The site on 6-carboxytetrahydropterin synthase from Pedomonas posed a mixed chemical problem. Its helices and loops set acidic and basic side chains beside small nonpolar patches and exposed prolines, so an antibody Fv had to cover hydrocarbon without stranding nearby charges. All structures and binding effects here came from computation, not measurement.

Target: MPYEITKSFLFDAAHQLASNVTPGHIYAGVHGHSFEAELAFAGEPDPETGWVKDLGEIDRILNAIRDQLDHKYLNEVPGLEKPTLENICAWIWNRVQPDLPELVRVTVRRGSFREACTYTGPIA

Starting Fv: VH: EVQLVESGGGLVQPGGSLRLSCAASGFTIIDDSIHWVRQAPGKGLEWVASINPDLNLMYYADSVKGRFTISADTSKNTAYLQMNSLRAEDTAVYYCARSLREPGSKRLYWGQGTLVTVSS VL: DIQMTQSPSSLSASVGDRVTITCRASQSINNYLAWYQQKPGKAPKLLIYSASTLESGVPSRFSGSRSGTDFTLTISSLQPEDFATYYCQQFYSRPYTFGQGTKVEIK

This is the structural model for those sequences.
Amino acid sequence: MPYEITKSFLFDAAHQLASNVTPGHIYAGVHGHSFEAELAFAGEPDPETGWVKDLGEIDRILNAIRDQLDHKYLNEVPGLEKPTLENICAWIWNRVQPDLPELVRVTVRRGSFREACTYTGPIA
Amino acid sequence: EVQLVESGGGLVQPGGSLRLSCAASGFTIIDDSIHWVRQAPGKGLEWVASINPDLNLMYYADSVKGRFTISADTSKNTAYLQMNSLRAEDTAVYYCARSLREPGSKRLYWGQGTLVTVSS
Amino acid sequence: DIQMTQSPSSLSASVGDRVTITCRASQSINNYLAWYQQKPGKAPKLLIYSASTLESGVPSRFSGSRSGTDFTLTISSLQPEDFATYYCQQFYSRPYTFGQGTKVEIK
């Protein structure tokens, strides 16, 4: 797969990870964060269009995903009851990959703590 | 028991409209994708439309784009195919089918079908 | 659009025969291929998905395989209930296209 196309979206959300940390840990309370999700799609250009994938179709799916996360309390989003970066990556992967099988990576960044997690699916 | 039951087929004149229904039981349609696949008499299978109800994403074959509308009512656990500007070549058995929304594991589980006949 | 070329269009066979049906994709579809069986007047029934995974409740005489863009459905010992039309379908890219079908008839 010689080409990789990337698309990103931003979302603002709150989450709580108190069960994963000691009392007094900076993550113990409810926190609001700005997140960036970056998705990478691999493939070869279609001989007729020259595209690996229509970016408009990618945008349509990613906007639907963003709407389920943006301005939400992630702990109440089904499947994100423990909204770690790892679980957010997998949550996005599981909802995008069935409709966009070219997906090879999901990276979620939390800018306020300069933290990121990358998920490449169950097995390459 | 998982079931898909199609209804709403019948005889209609060219240019007419029909609305097909697909009532689901034994699973919740918000968790899956719902598809319509048709089969003209004596012919093979043709994918027509799909909906992801969770993300409200709809997809259409070029042959029906602009004329057919797929939708879902998750409170009734039912999907629909609104068919407008029907043509003779739309004559077929219309199957409703589900696919699980799982990475790498797409396949269809079928309903019984409903016949649509477009004839003068 | 991904074309699925299925062969043969029909075949005649006897109970106990080994039957092989082939689908070729016009481009790479990974393993995103399913096989269905359809009897007259009935809806299609899933046999195999992900090219080679046998659906629960389907007899083990059915198997699927992949070599590049060539996919094969094999019935190791044909039974009376296996006389039907068989279809492949790709699930890689929309439109999710089907092969033309293979009718398996009594010899």
């Amino acid at each position: 797969m010689p080409y990789e196309i990337t698309k990103s979206f931003l979302f603002d959300a709150a989450h709580q990870l108190a069960s994963n940390v000691t009392p007094g840990h900076i993550y113990a309370g409810v926190h609001g964060h700005s997140f960036e999700a970056e998705l990478a799609f691999a493939g070869e250009p279609d001989p007729e269009t020259g595209w690996v994938k229509d970016l408009g179709e990618i945008d349509r799916i990613l906007n639907a995903i963003r709407d389920q996360l943006d301005h939400k309390y992630l702990n109440e989003v089904p499947g994100l009851e423990k909204p770690t970066l790892e679980n957010i990556c997998a949550w996005i992967w599981n909802r995008v990959q069935p409709d966009l099988p070219e997906l090879v990576r999901v990276t979620v960044r939390r800018g306020s703590f300069r933290e990121a997690c990358t998920y490449t699916g169950p097995i390459a | 028991e998982v079931q898909l039951v199609e209804s709403g087929g019948g005889l209609v004149q060219p240019g007419g409209s029909l609305r097909l229904s697909c009532a689901a039981s034994g699973f919740t349609i918000i968790d899956d994708s719902i598809h319509w696949v048709r089969q003209a008499p004596g012919k093979g299978l043709e994918w027509v439309a799909s909906i992801n109800p969770d993300l409200n994403l709809m997809y259409y074959a070029d042959s029906v784009k602009g004329r057919f509308t797929i939708s879902a009512d998750t409170s009734k656990n039912t999907a629909y195919l609104q068919m407008n500007s029907l043509r003779a070549e739309d004559t077929a058995v219309y199957y409703c089918a589900r696919s699980l929304r799982e990475p790498g594991s797409k396949r269809l589980y079928w309903g019984q079908g409903t016949l649509v006949t477009v004839s003068s | 659009d991904i074309q699925m070329t299925q062969s043969p269009s029909s075949l005649s066979a006897s109970v106990g025969d080994r039957v092989t049906i082939t689908c070729r994709a016009s481009q790479s579809i990974n393993n995103y291929l399913a096989w269905y069986q359809q009897k007259p007047g009935k809806a299609p029934k899933l046999l195999i998905y992900s090219a080679s995974t046998l659906e629960s409740g389907v007899p083990s005489r059915f198997s699927g395989s992949r070599s590049g863009t060539d996919f094969t459905l094999t019935i190791s010992s044909l039974q009376p209930e296996d006389f039907a039309t068989y279809y492949c379908q790709q699930f890689y890219s929309r439109p999710y296209t089907f092969g033309q079908g293979t009718k398996v008839e009594i010899k």

Numbering is sequential along each chain. Each variant was built on, and compared with, the best design so far, called the reference.

## Variant 1

Light-chain S93N replaced a CDR-L3 serine with no steady target contact. The result was a predicted gain, and it became the reference. Asn93 lay against target Pro101 and hydrogen-bonded to Glu102, although heavy-chain Gly104 lost its backbone bond to target Gln97. The longer amide probably reached a loop that serine could not.

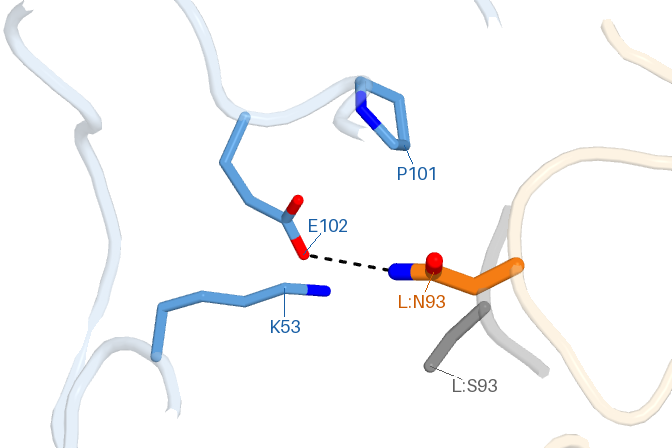
Light-chain S93N near target Lys53, Pro101 and Glu102, with the old side chain gray, the new orange and target residues blue. Each close-up shows one of several predicted models, with close polar atoms joined by dashes; the description keeps to bonds found in a majority of the models.

## Variant 2

This variant paired heavy-chain S33A + light-chain R94W. Ser33 had no steady contact, while Arg94 formed salt bridges with target Glu57 and Asp99 and bonded to the Asp99 backbone. It was predicted to bind far worse, and no reliable pose emerged. Removing the cation between these acids was a plausible cause, though neither mutation was tested alone.

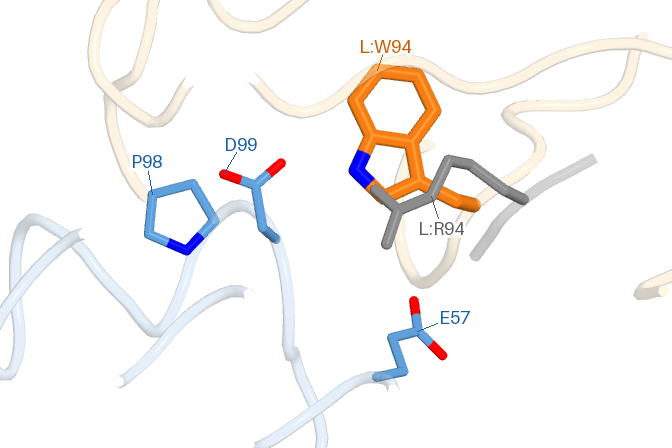
Light-chain R94W, overlaid on the earlier pose, with target Glu57, Pro98 and Asp99.

## Variant 3

In heavy-chain R101Y + light-chain Y92A, the arginine had grazed target Pro98 and the tyrosine had rested on target Pro101. The pair came out far behind in the prediction, with its placement uncertain. Aromatic rings stack well on proline, and alanine may have left Pro101 uncovered.

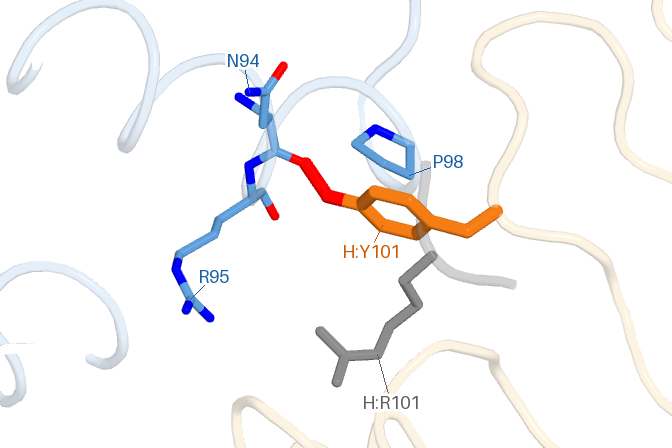
Heavy-chain R101Y with target Asn94, Arg95 and Pro98.

## Variant 4

Heavy-chain L55A + P103F altered the leucine against target Ala64 and Ile65 and the proline against target Asn94, Gln97 and Pro98. The combination was computed to be strongly unfavorable and gave no dependable pose. Alanine may have been too short, or phenylalanine too bulky and its backbone too flexible.

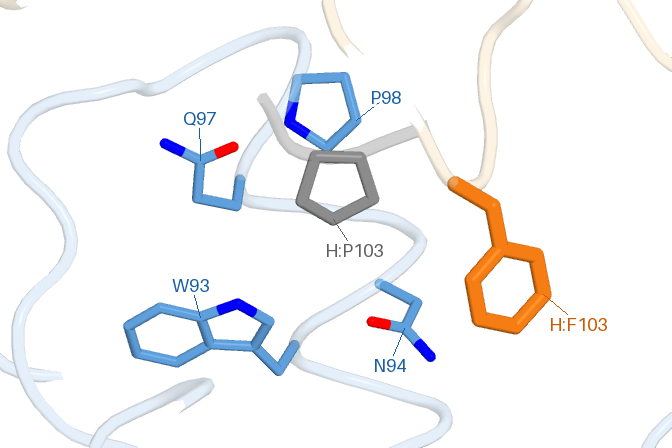
Heavy-chain P103F, overlaid on the earlier pose, with target Trp93, Asn94, Gln97 and Pro98.

## Variant 5

Heavy-chain L55M + L57Y + Y59R reworked CDR-H2. Leu55 had covered target Ala64 and Ile65, Leu57 had met Ile61, and Tyr59 had brushed Glu57, Arg60, Ile61 and Asp99. A large predicted loss followed.

Met55 contacted target Ile65, Gln68 and Arg95, and Tyr57 spread over Arg60, Ile61 and Ala64. Arg59 paired with target Glu57 but pressed against the like-charged Arg60. Heavy-chain Lys106 gained a salt bridge to target Asp99, while backbone hydrogen bonds from heavy-chain Asp54 to Gln68 and light-chain Arg94 to Asp99 disappeared. Repulsion and lost bonds may have outweighed the additions.

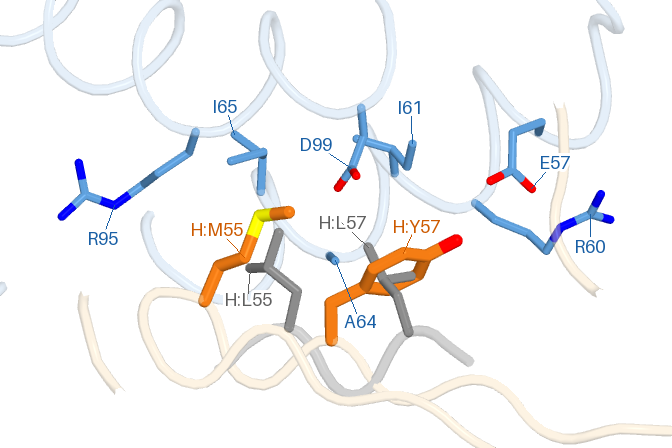
Heavy-chain L55M + L57Y with target Glu57, Arg60, Ile61, Ala64, Ile65, Arg95 and Asp99.

## Variant 6

Heavy-chain M58S shortened a residue that only skimmed target Arg60. Predicted binding was essentially unchanged, so Met58 stayed. Ser58 bonded to Arg60 through its backbone, suggesting that the methionine side chain mattered little.

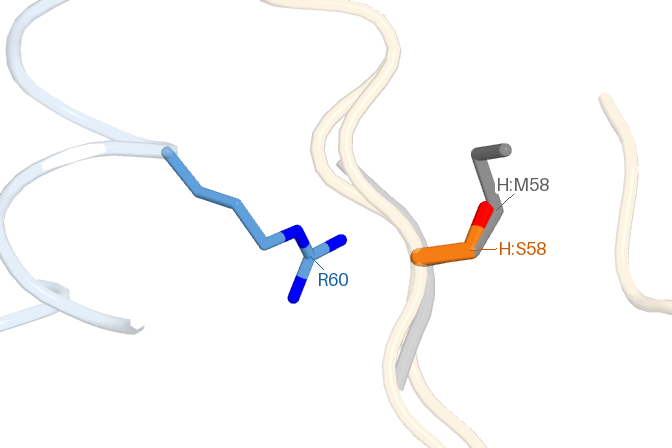
Heavy-chain M58S beside target Arg60.

## Variant 7

Heavy-chain L55E + L57R put charges in place of the leucines on target Ala64, Ile65 and Ile61. This was expected to hurt badly, and the Fv could not be placed with confidence. Charged groups probably shed water poorly against this nonpolar patch, and Arg57 may also have been repelled by target Arg60.

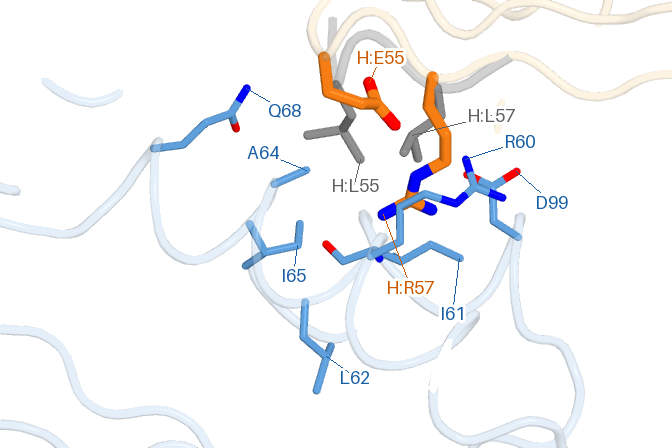
Heavy-chain L55E + L57R, overlaid on the earlier pose, with target Arg60, Ile61, Leu62, Ala64, Ile65, Gln68 and Asp99.

## Variant 8

Next came heavy-chain R101E + G104L + light-chain Y32F. Arg101 and Gly104 had lightly touched target Pro98 and Gln97, respectively, while Tyr32 bonded to Gln97 and lay on Pro101. The prediction put it far behind, without a trustworthy pose. The missing hydroxyl, the charge reversal or crowding at the former glycine could each have contributed.

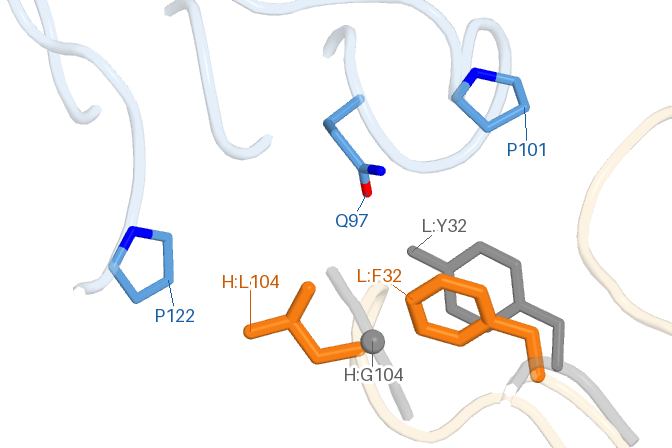
Heavy-chain G104L + light-chain Y32F, overlaid on the earlier pose, with target Gln97, Pro101 and Pro122.

## Variant 9

Heavy-chain P103Y + light-chain Y32S changed the proline against target Asn94, Gln97 and Pro98, and the tyrosine engaging Gln97 and Pro101. Binding was predicted to be much worse, and the pose was unresolved. Serine probably could not match tyrosine's reach, and a large ring may have fitted the proline's place poorly.

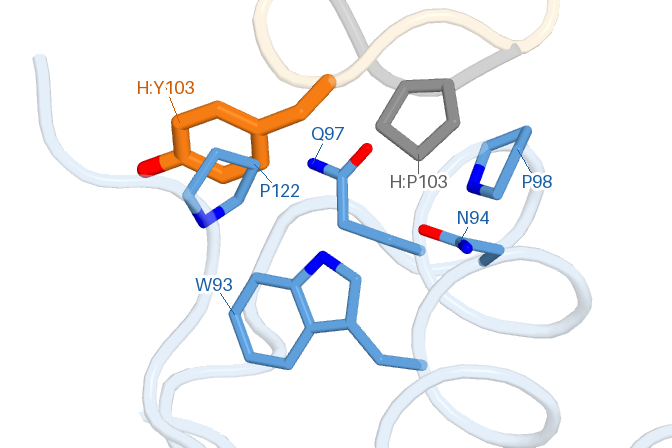
Heavy-chain P103Y with target Trp93, Asn94, Gln97, Pro98 and Pro122.

## Variant 10

Heavy-chain Y59N replaced the ring that brushed target Glu57, Arg60, Ile61 and Asp99. Alone, it produced a large predicted loss and no reliable pose. Such light contacts did not explain the effect, though the ring may have filled space or supported neighboring residues.

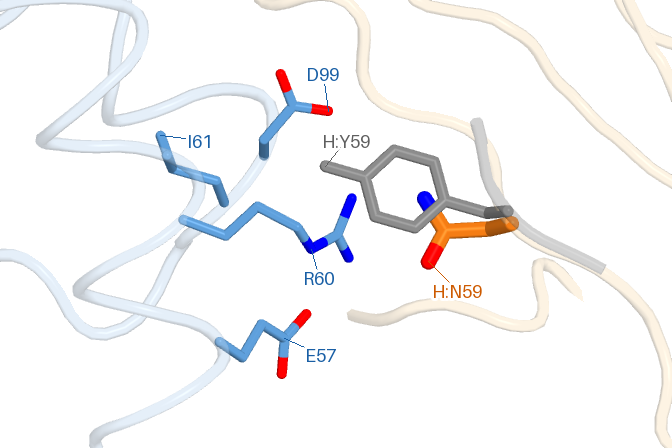
Heavy-chain Y59N, overlaid on the earlier pose, with target Glu57, Arg60, Ile61 and Asp99.

## Variant 11

Heavy-chain K106Q + light-chain Y92F changed a lysine bonded to the target Pro98 backbone and the tyrosine on target Pro101. The prediction came out about level, and the reference stood. Gln106 kept the bond and packed against Pro98, Phe92 still covered Pro101, and heavy-chain Gly104 regained its bond to target Gln97. Neither the charge nor the hydroxyl seemed essential.

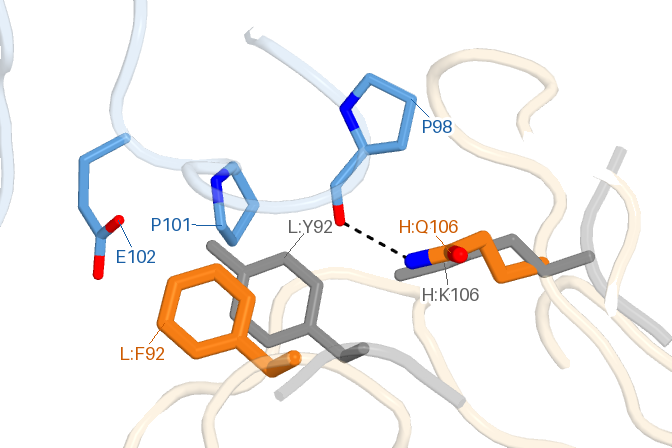
Heavy-chain K106Q + light-chain Y92F with target Pro98, Pro101 and Glu102.

## Variant 12

In heavy-chain L57I + E102I, the leucine had contacted target Ile61 and the glutamate had grazed target Pro98. The pair was computed to be favorable and became the reference. Ile57 met both target Arg60 and Ile61, while Ile102 stayed peripheral. Heavy-chain Arg101 settled onto target Pro98, and Gly104 bonded to Gln97. Light-chain Arg94, however, lost its salt bridge to target Asp99 and sat near Lys53. Closer packing or removal of an acid may have helped.

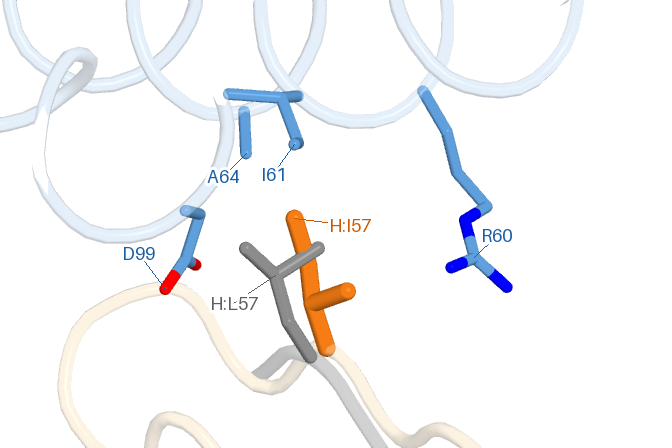
Heavy-chain L57I with target Arg60, Ile61, Ala64 and Asp99.

## Variant 13

This variant combined heavy-chain D54E + L100P + light-chain F91L. In the reference, Asp54 had a backbone bond to target Gln68 and a salt bridge to Arg95; the other two lacked steady contacts. It came out ahead in the prediction, and all three were carried forward.

Glu54 kept the salt bridge and also packed along Arg95, while Pro100 and Leu91 remained out of steady contact. Heavy-chain Tyr59 bonded to and lay against target Glu57, and light-chain Arg94 recovered its salt bridge to Asp99. The longer acid may have fitted better, but indirect changes in loop shape were also possible.

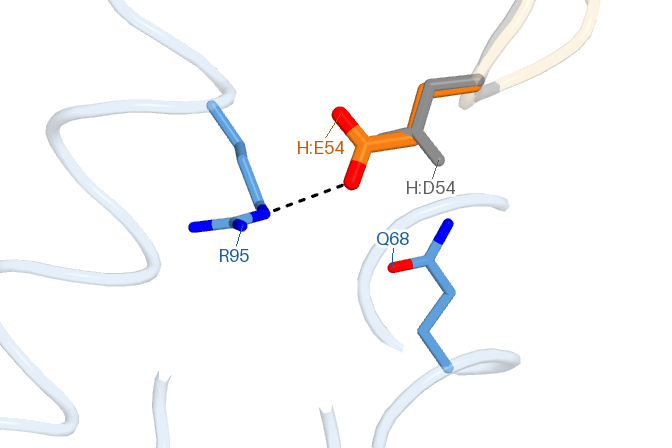
Heavy-chain D54E with target Gln68 and Arg95.

## Variant 14

Heavy-chain E54Y + P103H replaced the acid paired with target Arg95 and the proline against target Trp93, Asn94, Gln97 and Pro98. It was expected to hurt considerably. Tyr54 bonded to target Gln68 and lay on Arg95 without a salt bridge, while His103 made no steady contact. Heavy-chain Met58 gained a backbone bond to target Arg60, but Tyr59 left Glu57 and Gly104 released Gln97. Losing both the charge pair and the CDR-H3 packing probably explained the drop.

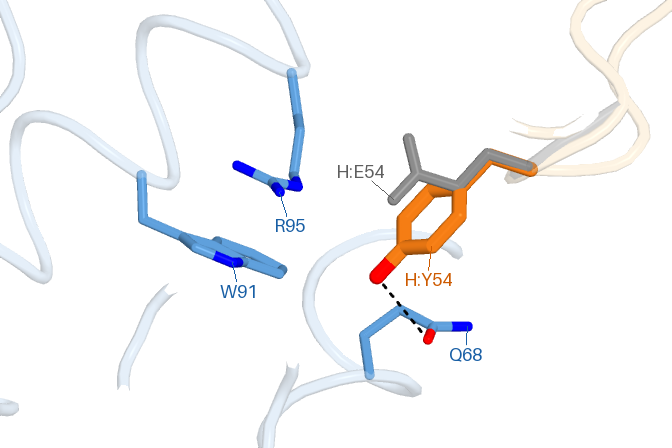
Heavy-chain E54Y with target Gln68, Trp91 and Arg95.

## Variant 15

With heavy-chain M58T + light-chain Y92N, the replaced residues had skimmed target Arg60 and covered target Pro101, respectively. The predicted loss was large. Thr58 remained marginal, Asn92 hardly reached Pro101, and light-chain Asn93 lost a bond it had formed to target Lys53. Since serine at heavy-chain 58 and phenylalanine at light-chain 92 had been tolerated, the missing ring was the likelier cause.

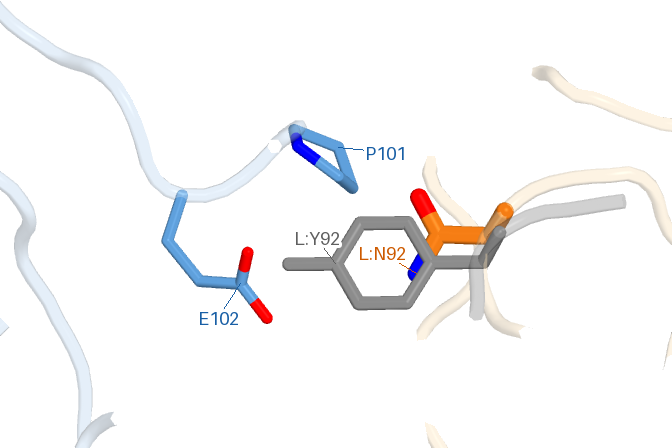
Light-chain Y92N with target Pro101 and Glu102.

## Variant 16

Heavy-chain S105I + K106Q changed a serine with no steady contact and the lysine bonded to the target Pro98 backbone. The variant was predicted to bind better and became the reference. Gln106 preserved the bond, and Ile105 made no steady contact. Heavy-chain Met58 gained a backbone bond to target Arg60, Tyr59 switched from Glu57 to Asp99, and Pro103 lost its packing on Pro98. These contacts did not clearly explain the gain. K106Q had appeared in a neutral variant, so Ile105 may have acted through loop shape.

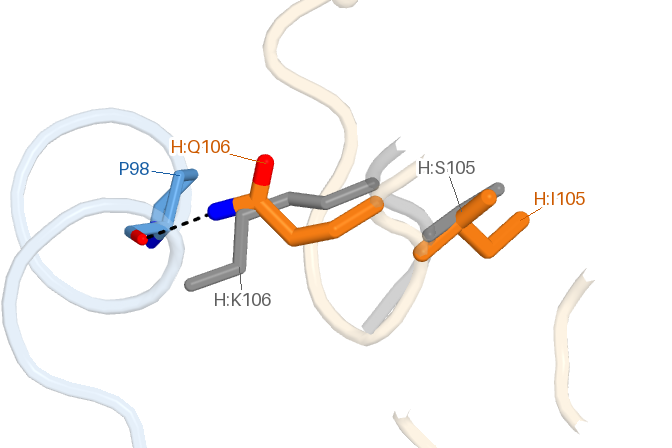
Heavy-chain S105I + K106Q near target Pro98.

## Variant 17

Heavy-chain R101V + light-chain Y32W + Y92F altered the arginine on target Pro98 and both tyrosines on target Pro101, with Tyr32 also bonded to Gln97. The set was computed to be highly unfavorable, with no dependable pose. Phe92 had been tolerated earlier, so suspicion fell on valine's short reach or tryptophan's bulk and missing hydroxyl.

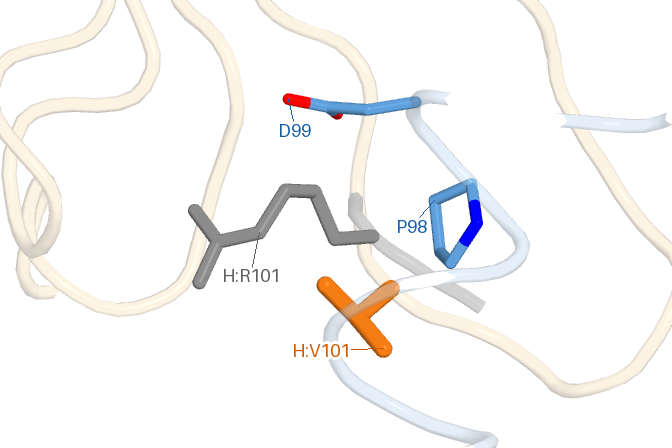
Heavy-chain R101V, overlaid on the earlier pose, with target Pro98 and Asp99.

## What the predictions favor

Variant 16 was the best overall, predicted to bind far better than the start and with a confidently modelled interface. It carried heavy-chain D54E + L57I + L100P + E102I + S105I + K106Q and light-chain F91L + S93N.

Final Fv: VH: EVQLVESGGGLVQPGGSLRLSCAASGFTIIDDSIHWVRQAPGKGLEWVASINPELNIMYYADSVKGRFTISADTSKNTAYLQMNSLRAEDTAVYYCARSPRIPGIQRLYWGQGTLVTVSS VL: DIQMTQSPSSLSASVGDRVTITCRASQSINNYLAWYQQKPGKAPKLLIYSASTLESGVPSRFSGSRSGTDFTLTISSLQPEDFATYYCQQLYNRPYTFGQGTKVEIK

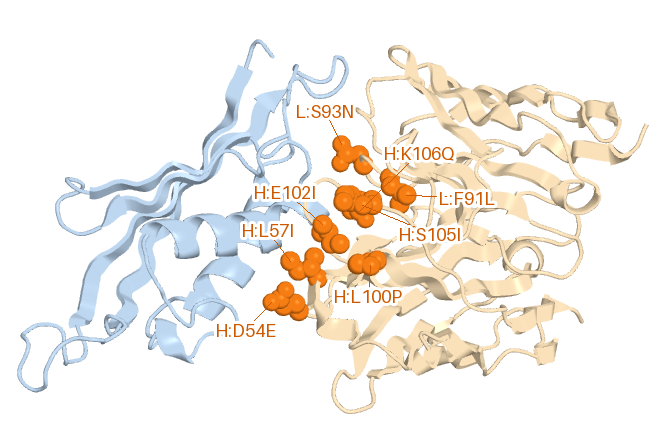
The final complex, with the target pale blue, the Fv pale orange and side chains that differ from the start as orange spheres.

On the heavy chain, the predictions favored aliphatic residues at 55 and 57 over target Ile61, Ala64 and Ile65, an acid at 54 facing Arg95, and tyrosine at 59. Asn52, never varied, bonded to target Asp99. CDR-H3 fared best with Arg101 on target Pro98, compact Pro103 and Gly104 around Gln97, and a hydrogen-bond donor at 106 for the Pro98 backbone.

On the light chain, they favored Tyr32 bridging target Gln97 and Pro101, an aromatic ring at 92 on Pro101, Asn93 reaching Lys53 and Glu102, and Arg94 beside Glu57 and Asp99.

They argued against charges on the nonpolar patch, a cation beside target Arg60, large rings at heavy-chain 103, and small replacements for the interface tyrosines. Of these cautions, only heavy-chain Y59N was tested alone; the rest were inferred from combined mutations.